A minibinder against an HK97 gp10 family phage protein

The binder covers a largely helical surface on an HK97 gp10 family phage protein from Archangiaceae, where exposed aliphatic and aromatic side chains are bordered by charged ones.

Target, possibly one domain of the protein: MPPRRNSRIRVKMKVDVRPLRLLRDNAQQVLRALDHPLRDAARLILDISLFFVPRGGAPGDPLNLADTAFLDGPFFNPERKSSTWTCGYAHPAAGAIHQGFHWGDALKPPPDFLRRATKGISRQLKKGVGTVLMQEIAKLTS

Starting binder, 70 residues: QVSIRDLAEFFEEGRDEFREVLAARGYRVLLPGERDAEGRLYNPYPDPNISPEQAVELFIEFYREKQREQ

Backbone model:
């Protein structure tokens, strides 16, 4: 029985500069400046999640969940004036494991480990984005 | 205050020491990259006994302690 093909799990670090006219009128410049905090957040989330991603796989299976970790971006959307970085796991079983999988034992990997790591750094991400935005506003109003 | 850039950069160089600090306090996390002779991921210890949220909090505190030492 082949594994499910669309079982990737991921989180997105996304910023949308449409709400403020000065930023949206200069979106390409602002979004490029925001690349570093978005990438840094996605990388840190992925790295922390590796402390919790389940170990395992059938004997002889060369692919397991931890080995499918990925970090992708930036993905610019000019129409929506947004930029996105993503991180996650691309194993066929990743979705089921992330929801809360256990092996007949009440002790199991924490469910939602990727999303929970994201929540844990959200304050630092907002600060990093805010710092860059203030720097860009200063440039645009000089 | 602690920026996301500082944390991400620090994680790369401090990850192994942080893991040892966790272990010294009796906290367990899965060890990335450990493999048996057949190349399978292997963890000889019980599952993690802290949450992802706790791990983030402890890492931020570890970073702050390292900055204070400088």
């Amino acid at each position: 029985m082949p594994p499910r093909r669309n079982s990737r799990i991921r989180v997105k670090m996304k910023v949308d500069v449409r709400p403020l006219r000065l930023l949206r009128d200069n979106a390409q410049q602002v979004l490029r400046a925001l690349d570093h905090p978005l990438r840094d957040a996605a990388r840190l989330i992925l790295d922390i999640s590796l402390f919790f991603v389940p170990r395992g796989g059938a004997p002889g299976d060369p692919l397991n969940l931890a080995d499918t970790a990925f970090l992708d971006g930036p993905f610019f959307n000019p129409e929506r004036k947004s930029s996105t970085w993503t991180c996650g796991y691309a194993h066929p079983a990743a979705g089921a494991i992330h929801q809360g999988f256990h092996w007949g034992d009440a002790l199991k990997p924490p469910p939602d480990f990727l999303r929970r790591a994201t929540k844990g750094i959200s304050r630092q991400l907002k600060k990093g984005v805010g710092t860059v935005l203030m720097q860009e506003i200063a440039k645009l109003t000089s | 205050q602690v920026s996301i850039r500082d944390l991400a950069e620090f994680f790369e160089e401090g990850r192994d020491e942080f893991r040892e600090v966790l272990a010294a306090r009796g906290y367990r996390v899965l060890l990335p990259g450990e493999r048996d002779a057949e190349g399978r991921l292997y963890n000889p210890y019980p599952d993690p006994n802290i949450s992802p949220e706790q791990a983030v909090e402890l890492f931020i505190e570890f970073y702050r302690e390292k900055q204070r030492e400088q």

The binder's first helix runs along the target from Pro37 to Phe51, while its long loop and second helix gather around target Phe52 and Arg116. All structures and effects on binding described here come from computation, with no laboratory measurement behind them. Each round edits the running best and is compared with it.

Round 1. V29W and D47M alter the binder's loop, where Val29 rests on target Phe51 and Asp47 grazes target Leu107 and Lys108. The prediction is a regression from the running best, so both are dropped. Trp29 hydrogen-bonds to the Phe51 backbone and reaches target Phe52 and Arg55, while Met47 finds no steady partner. The binder also shifts, perhaps to accommodate the indole.

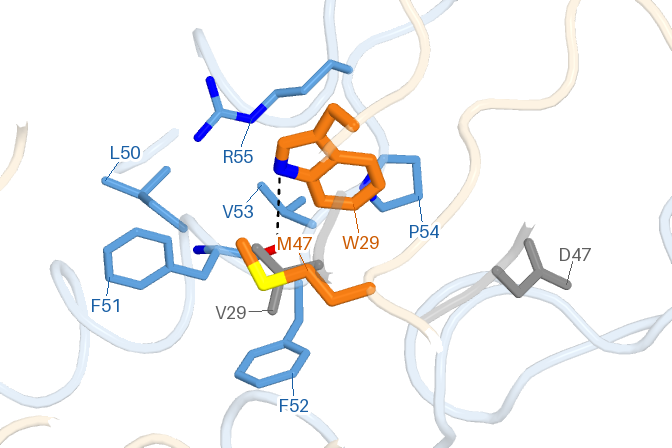
V29W and D47M near target Phe51, Phe52 and Arg55, with the old binder laid onto the new pose; in close-ups, old side chains are gray, new ones orange and target residues blue. Here and below, any dashes link polar atoms that lie close in one sampled model; the discussion ignores those that don't recur across predictions.

Round 2. P48K and P52R replace two binder prolines that touch target Phe52, with Pro52 also meeting target Pro110, Phe113 and Arg116. With these edits, the binder is predicted to bind far more loosely, and they are discarded. No reliable pose emerges. Long cationic side chains are plausibly poor substitutes for compact rings on an aromatic patch beside an arginine.

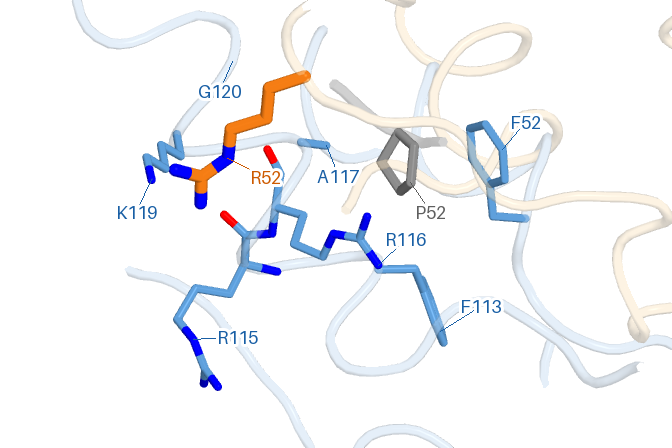
P52R near target Phe52, Phe113 and Arg116, with the variant laid onto the earlier pose.

Round 3. F18L, S51D and E53L come together. Binder Phe18 lies against target Phe51, Ser51 brushes target Phe52 and Arg116, and Glu53 forms a salt bridge with that arginine. The binder bearing them badly underperforms the running best in the prediction and is set aside. It cannot be placed with confidence. Losing the salt bridge or the aromatic ring could be responsible, but the edits cannot be separated.

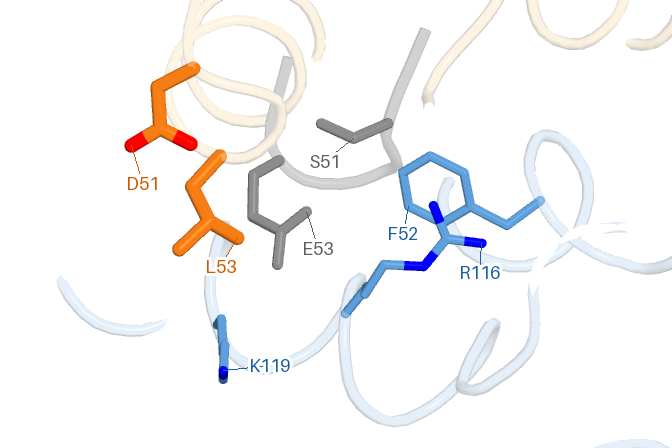
E53L and S51D with target Phe52, Arg116 and Lys119.

Round 4. Y42I changes a binder loop residue with no steady target contact, and S51T adds a methyl group to the serine that brushes target Phe52 and Arg116. Predicted binding improves, making this the running best. Thr51 now packs against Arg116, while Ile42 stays off the target. Binder Gln1 and Arg5 also gain hydrogen bonds to target Lys127 and His36. The extra packing may help, though its share is unknown.

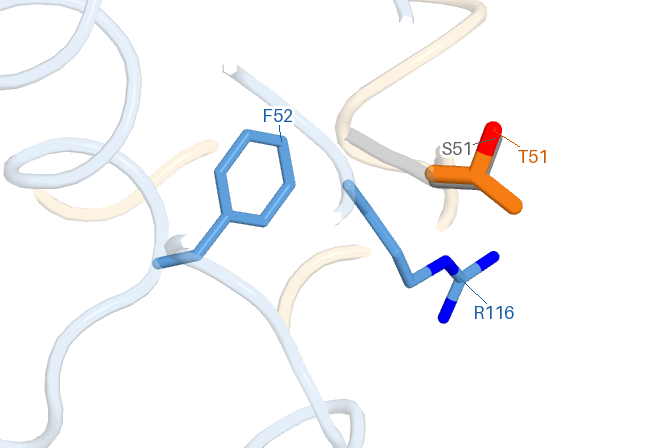
S51T with target Phe52 and Arg116.

Round 5. I42L and T51S revisit both sites, swapping the noncontacting isoleucine for its isomer and removing the methyl from the threonine on target Arg116. Given these edits, we would expect diminished binding, so Ile42 and Thr51 stay. Ser51 again only skims the target, and Leu42 makes no steady contact. This fits a useful role for the methyl, although position 42 has changed too.

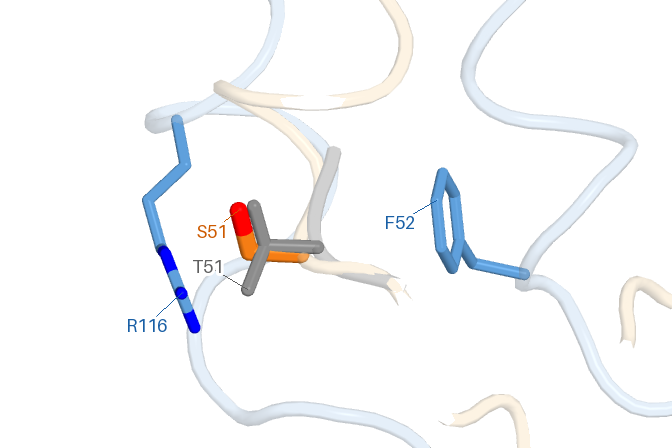
T51S with target Phe52 and Arg116.

Round 6. Q1Y replaces the binder's first residue, which hydrogen-bonds to target Lys127, and A8N enlarges a first-helix alanine lying on target Asp40. The result is a large predicted regression, and neither is kept. Tyr1 packs on target Gln124 and Lys127, and Asn8 hydrogen-bonds to Asp40, but binder Glu53 loses its salt bridge to target Arg116. Asparagine may fit this close approach less well than alanine, which also favors a helix more.

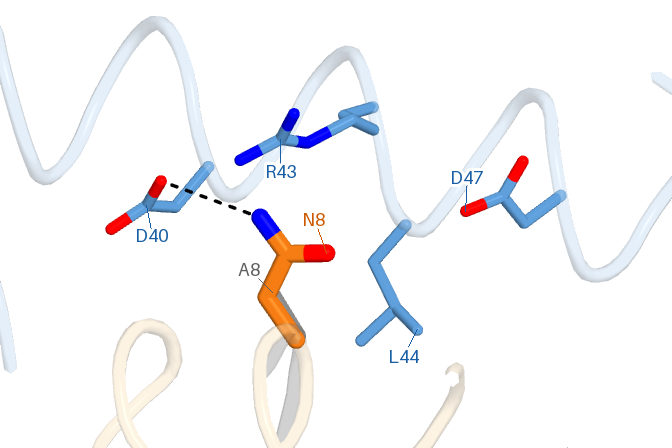
A8N with target Asp40, Arg43, Leu44 and Asp47.

Round 7. G14N and V21W change first-helix positions with no steady target contact, and L41P changes a loop leucine resting on target Arg55. This variant is predicted to bind more tightly and becomes the running best. Pro41 sits on target Gly56, Asn14 and Trp21 remain off the target, and binder Gln1 lets go of target Lys127. The contacts hardly explain the gain, which might come from within the binder, for instance from a stiffer loop.

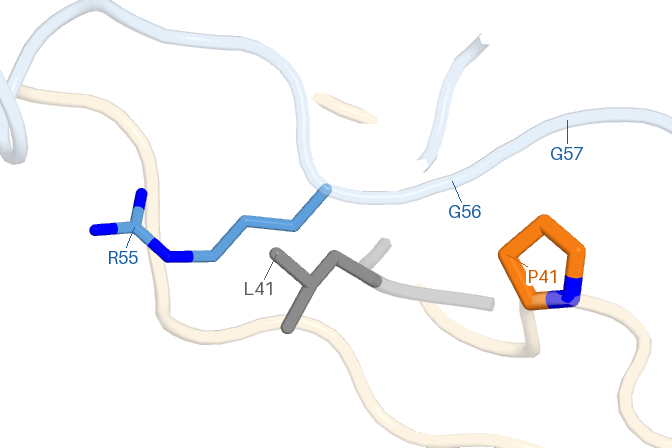
L41P near target Arg55, Gly56 and Gly57, with the old binder laid onto the new pose.

Round 8. E12Q, D47W and V56N are tried together. Binder Glu12 pairs with target Arg43, Asp47 grazes target Lys108, and Val56 in the second helix packs against target Ile48, Gly120 and Ile121. The variant falls far short of the running best in the prediction and is dropped, with no dependable pose. Neutralizing a salt bridge and pressing an amide into a nonpolar patch are both plausible costs, and the tryptophan may add another.

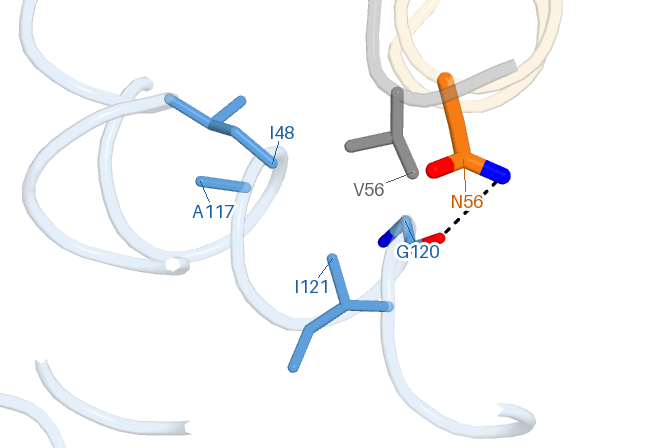
V56N with target Ile48, Ala117, Gly120 and Ile121.

Round 9. E9D shortens a first-helix acid with no steady target contact, and V56A trims the valine on target Ile48, Gly120 and Ile121. Here the computed binding improves, and both edits are carried forward. Asp9 forms a salt bridge with target Arg43, and Ala56 keeps only the Gly120 contact. The new charge pair may help, as may a small side chain that lets the helix settle against glycine.

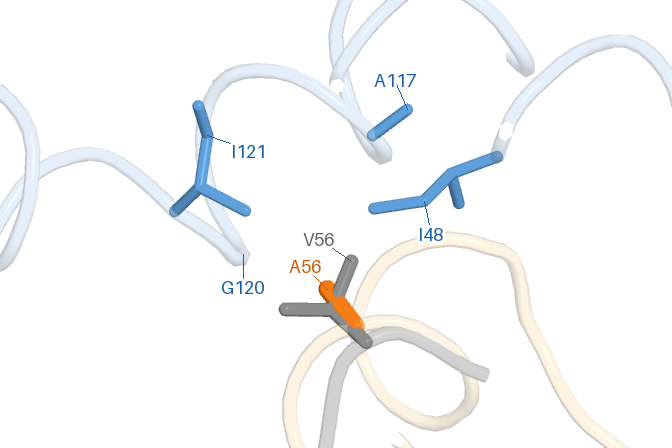
V56A with target Ile48, Ala117, Gly120 and Ile121.

Round 10. S3T alters a binder residue lacking a steady target contact, and F11L replaces the first-helix ring lying across target Leu44, Asp47, Ile48 and Phe51. We would expect essentially unaltered binding, so the running best stands. Thr3 stays off the target and Leu11 keeps all those partners, suggesting that this site does not need an aromatic ring.

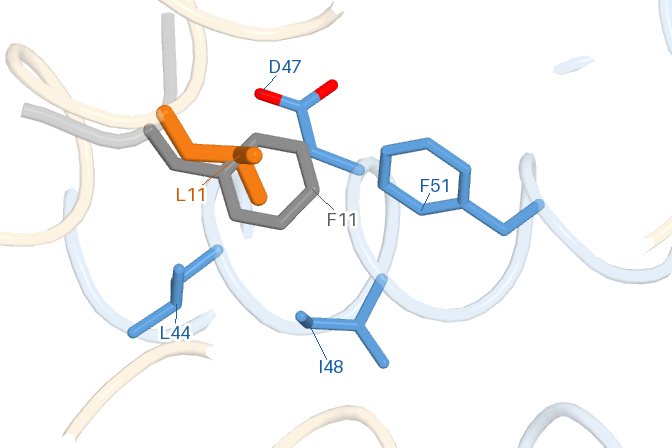
F11L with target Leu44, Asp47, Ile48 and Phe51.

Round 11. Q1D accompanies F11L, putting an acid where binder Gln1 brushes target Lys127 and again replacing the ring on the target's Leu44 to Phe51 stretch. The prediction shows no real change from the running best, which is retained. Leu11 packs as before, and Asp1 forms a salt bridge with Lys127. A charge pair at a chain end, probably mobile and solvated, may be worth little.

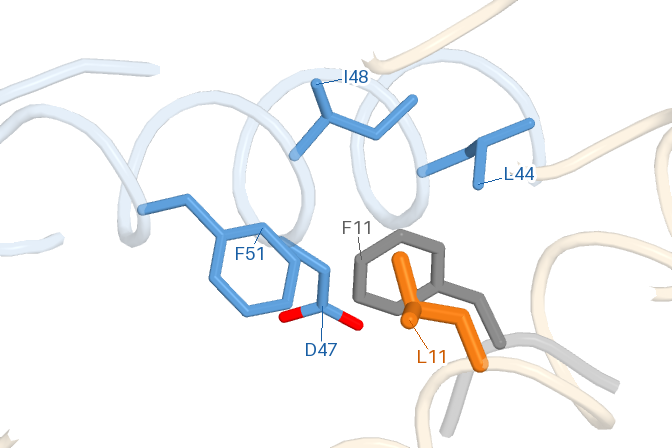
F11L beside target Leu44, Asp47, Ile48 and Phe51.

Round 12. I4M changes the first-helix isoleucine that packs on target Pro37, Asp40, Ala41 and Gln124, while P46R changes a loop proline with no steady contact. The variant is predicted to bind about as before and is not adopted. Met4 meets the same partners and Arg46 finds none, so a flexible hydrophobic chain seems able to stand in for the branched one.

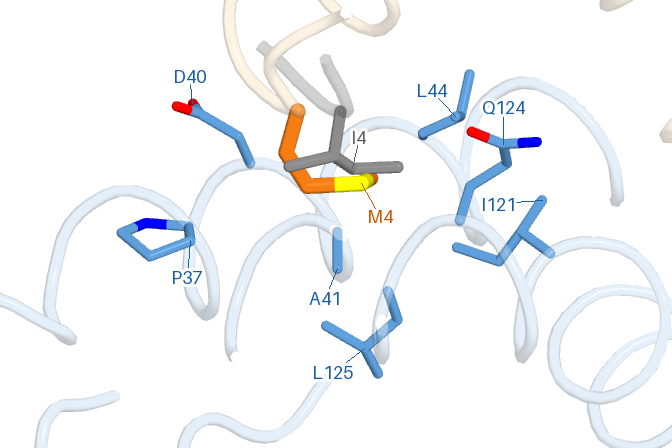
I4M with target Pro37, Asp40, Ala41 and Gln124.

Round 13. I4M and F11L combine edits at two first-helix sites, one by target Pro37 and Ala41, the other by target Leu44 and Phe51. The binder bearing both performs like the running best in the prediction and does not replace it. Met4 loses Pro37, Leu11 keeps its partners, and binder Phe59 reaches target Ile48. Modest repacking appears to be tolerated here.

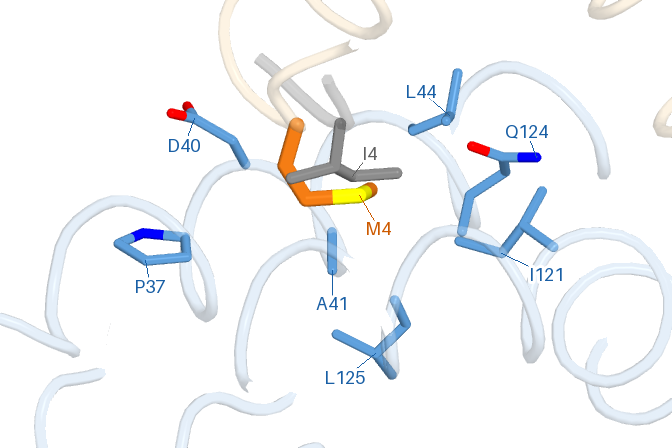
I4M beside target Pro37, Asp40, Ala41 and Gln124.

Round 14. F11M again replaces the ring on target Leu44, Asp47, Ile48 and Phe51, and R35H changes a loop arginine that grazes target Gly56. Predicted binding holds steady, and the running best stays. Met11 loses Ile48 but retains the rest, and His35 has no steady contact. Like leucine, methionine probably supplies enough nonpolar surface.

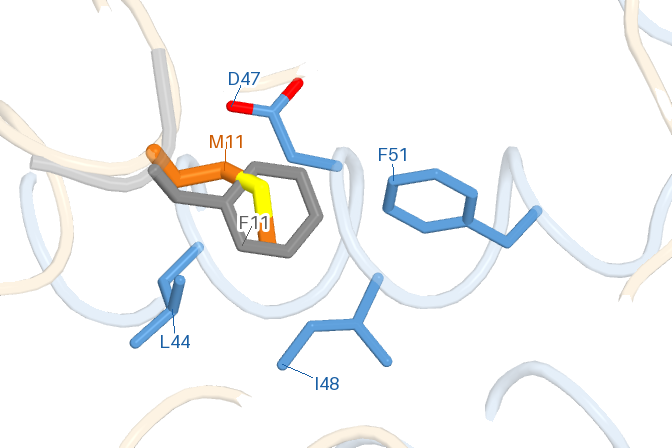
F11M with target Leu44, Asp47, Ile48 and Phe51.

Round 15. I4T puts a smaller, polar residue at the site on target Pro37, Asp40, Ala41 and Gln124, and E12D shortens the acid paired with target Arg43. Expected binding is greatly diminished, and both are rejected. Thr4 loses Pro37 and Gln124 while reaching target Leu125. Asp12 keeps the salt bridge but lies near the like-charged target Asp47. Glu12 also came near that acid in rounds 10 and 13 without evident cost, so I suspect the lost hydrophobic bulk at position 4, though neither edit is isolated.

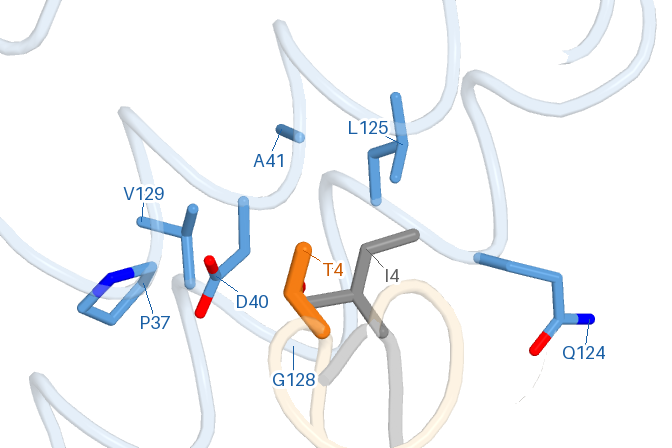
I4T with target Pro37, Asp40, Ala41, Gln124 and Leu125.

Round 16. I4M and P46R return, at the site by target Pro37 and at the noncontacting loop proline, joined by R19V, which shortens a first-helix arginine lying on target Phe51. There is no appreciable predicted change, so the running best remains. Met4 keeps the isoleucine's partners, Arg46 skims target Leu107, and Val19 still touches Phe51. Position 19 apparently contributes packing more than charge.

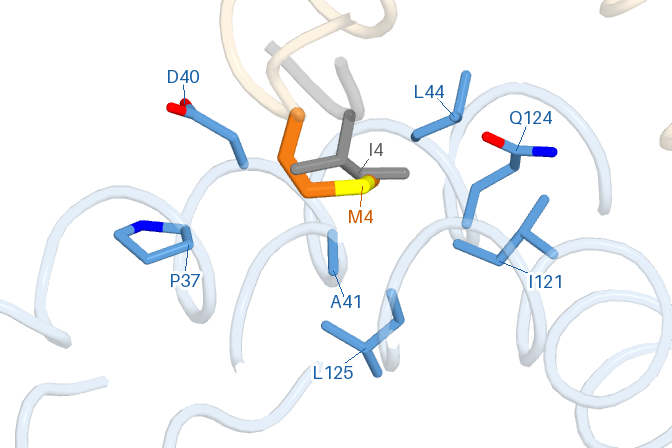
I4M among target Pro37, Asp40, Ala41 and Gln124.

Round 17. F18D places an acid where the binder's ring meets target Phe51, and E53S removes the carboxylate paired with target Arg116. The variant is predicted to bind far more loosely and is discarded. As in round 3, which changed both positions too, no trustworthy pose is found. At least one of these contacts probably matters a great deal, but we cannot tell which.

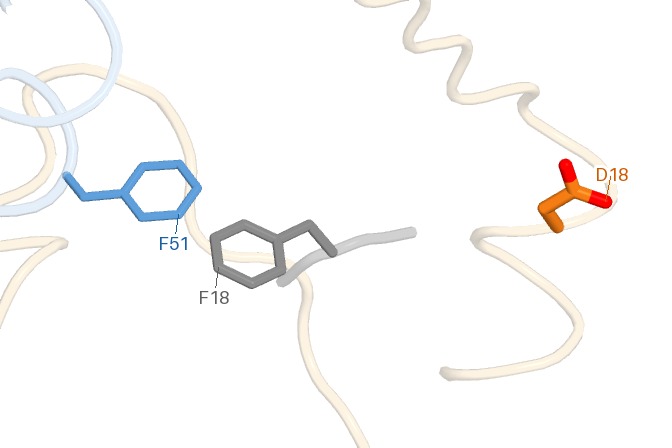
F18D near target Phe51, with the variant laid onto the earlier pose.

Round 18. E38K reverses a loop charge with no steady contact, P52R replaces the proline on target Phe52, Phe113, Arg116 and Ala117, and F59Y adds a hydroxyl to the second-helix ring on target Leu44. This binder heavily underperforms the running best in the prediction and is dropped. Its placement is uncertain. P52R is shared with round 2, which suggests, without proving, that arginine is too large or too positive for this site.

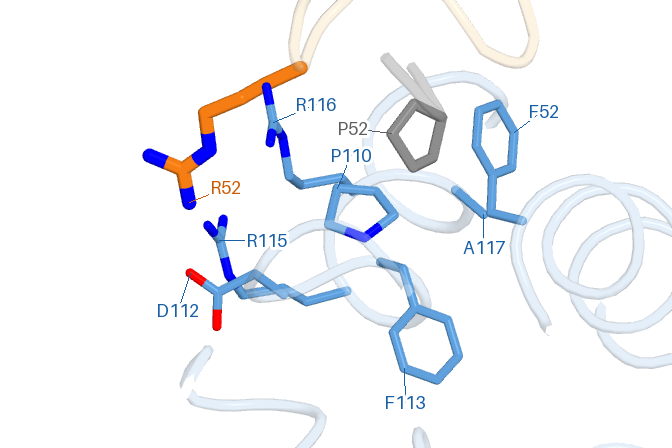
P52R near target Phe52, Phe113, Arg116 and Ala117, with the variant laid onto the earlier pose.

Round 19. F11Y adds a hydroxyl to the ring on target Leu44, Asp47, Ile48 and Phe51, and T51W greatly enlarges the threonine on target Arg116. Predicted binding deteriorates sharply, and neither is kept. Tyr11 hydrogen-bonds to the Asp47 backbone and loses Ile48, Trp51 lies on target Pro109 and Pro110 instead of Arg116, and binder Arg15 loses its salt bridge to Asp47. Met11 gave up Ile48 without apparent harm, so the hydroxyl or the tryptophan's bulk is the likelier cause.

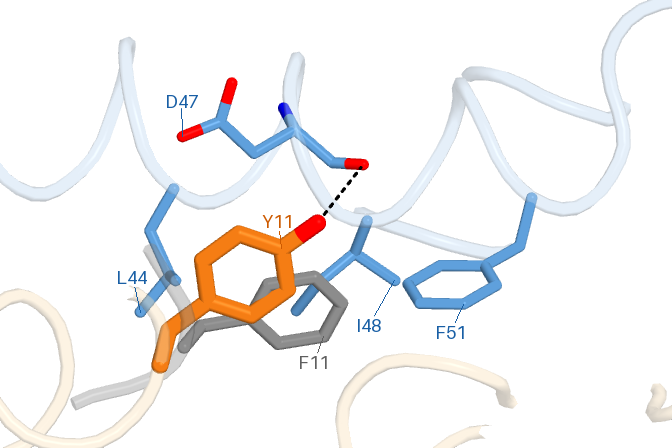
F11Y with target Leu44, Asp47, Ile48 and Phe51.

The best design overall comes from round 9 and carries E9D, G14N, V21W, L41P, Y42I, S51T and V56A. It is predicted to bind far better than the starting binder, with a confidently modelled interface.

Final binder: QVSIRDLADFFEENRDEFREWLAARGYRVLLPGERDAEGRPINPYPDPNITPEQAAELFIEFYREKQREQ

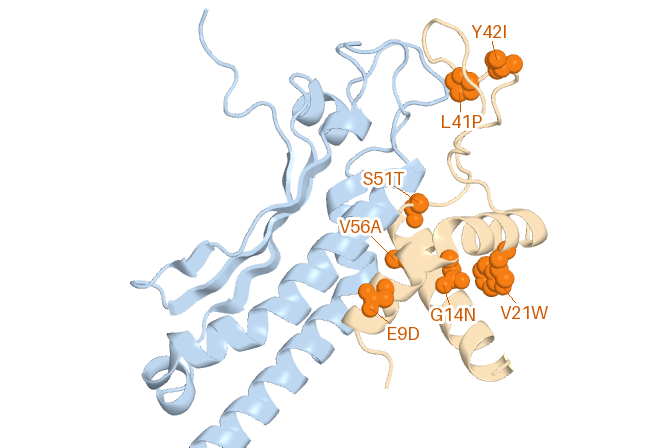
The final complex, with the target pale blue, the binder pale orange and side chains that differ from the start as orange spheres.

For this target, the predictions favor a nonpolar strip along the binder's first helix: isoleucine or methionine at position 4 by target Ala41, alanine at 8 over target Asp40, and phenylalanine, leucine or methionine at 11 over target Leu44. Binder Phe18, Val29 and Leu30 surround target Phe51, and Leu30 also pairs with its backbone. Around target Phe52, Arg116 and Gly120, they favor compact binder residues, namely Pro48, Thr51, Pro52 and Ala56. Complementary charges line the edges, with binder Asp9 and Glu12 facing target Arg43, Arg15 facing target Asp47, and Glu53 facing target Arg116.

The predictions disfavor variants that put polar groups on the nonpolar contacts, bring bulky or positive residues to positions 51 and 52, or give up Phe18 and Glu53 together. An added hydrogen bond or terminal salt bridge does not reliably improve predicted binding. Since every round combines edits, these preferences are firmest where the same pattern recurs.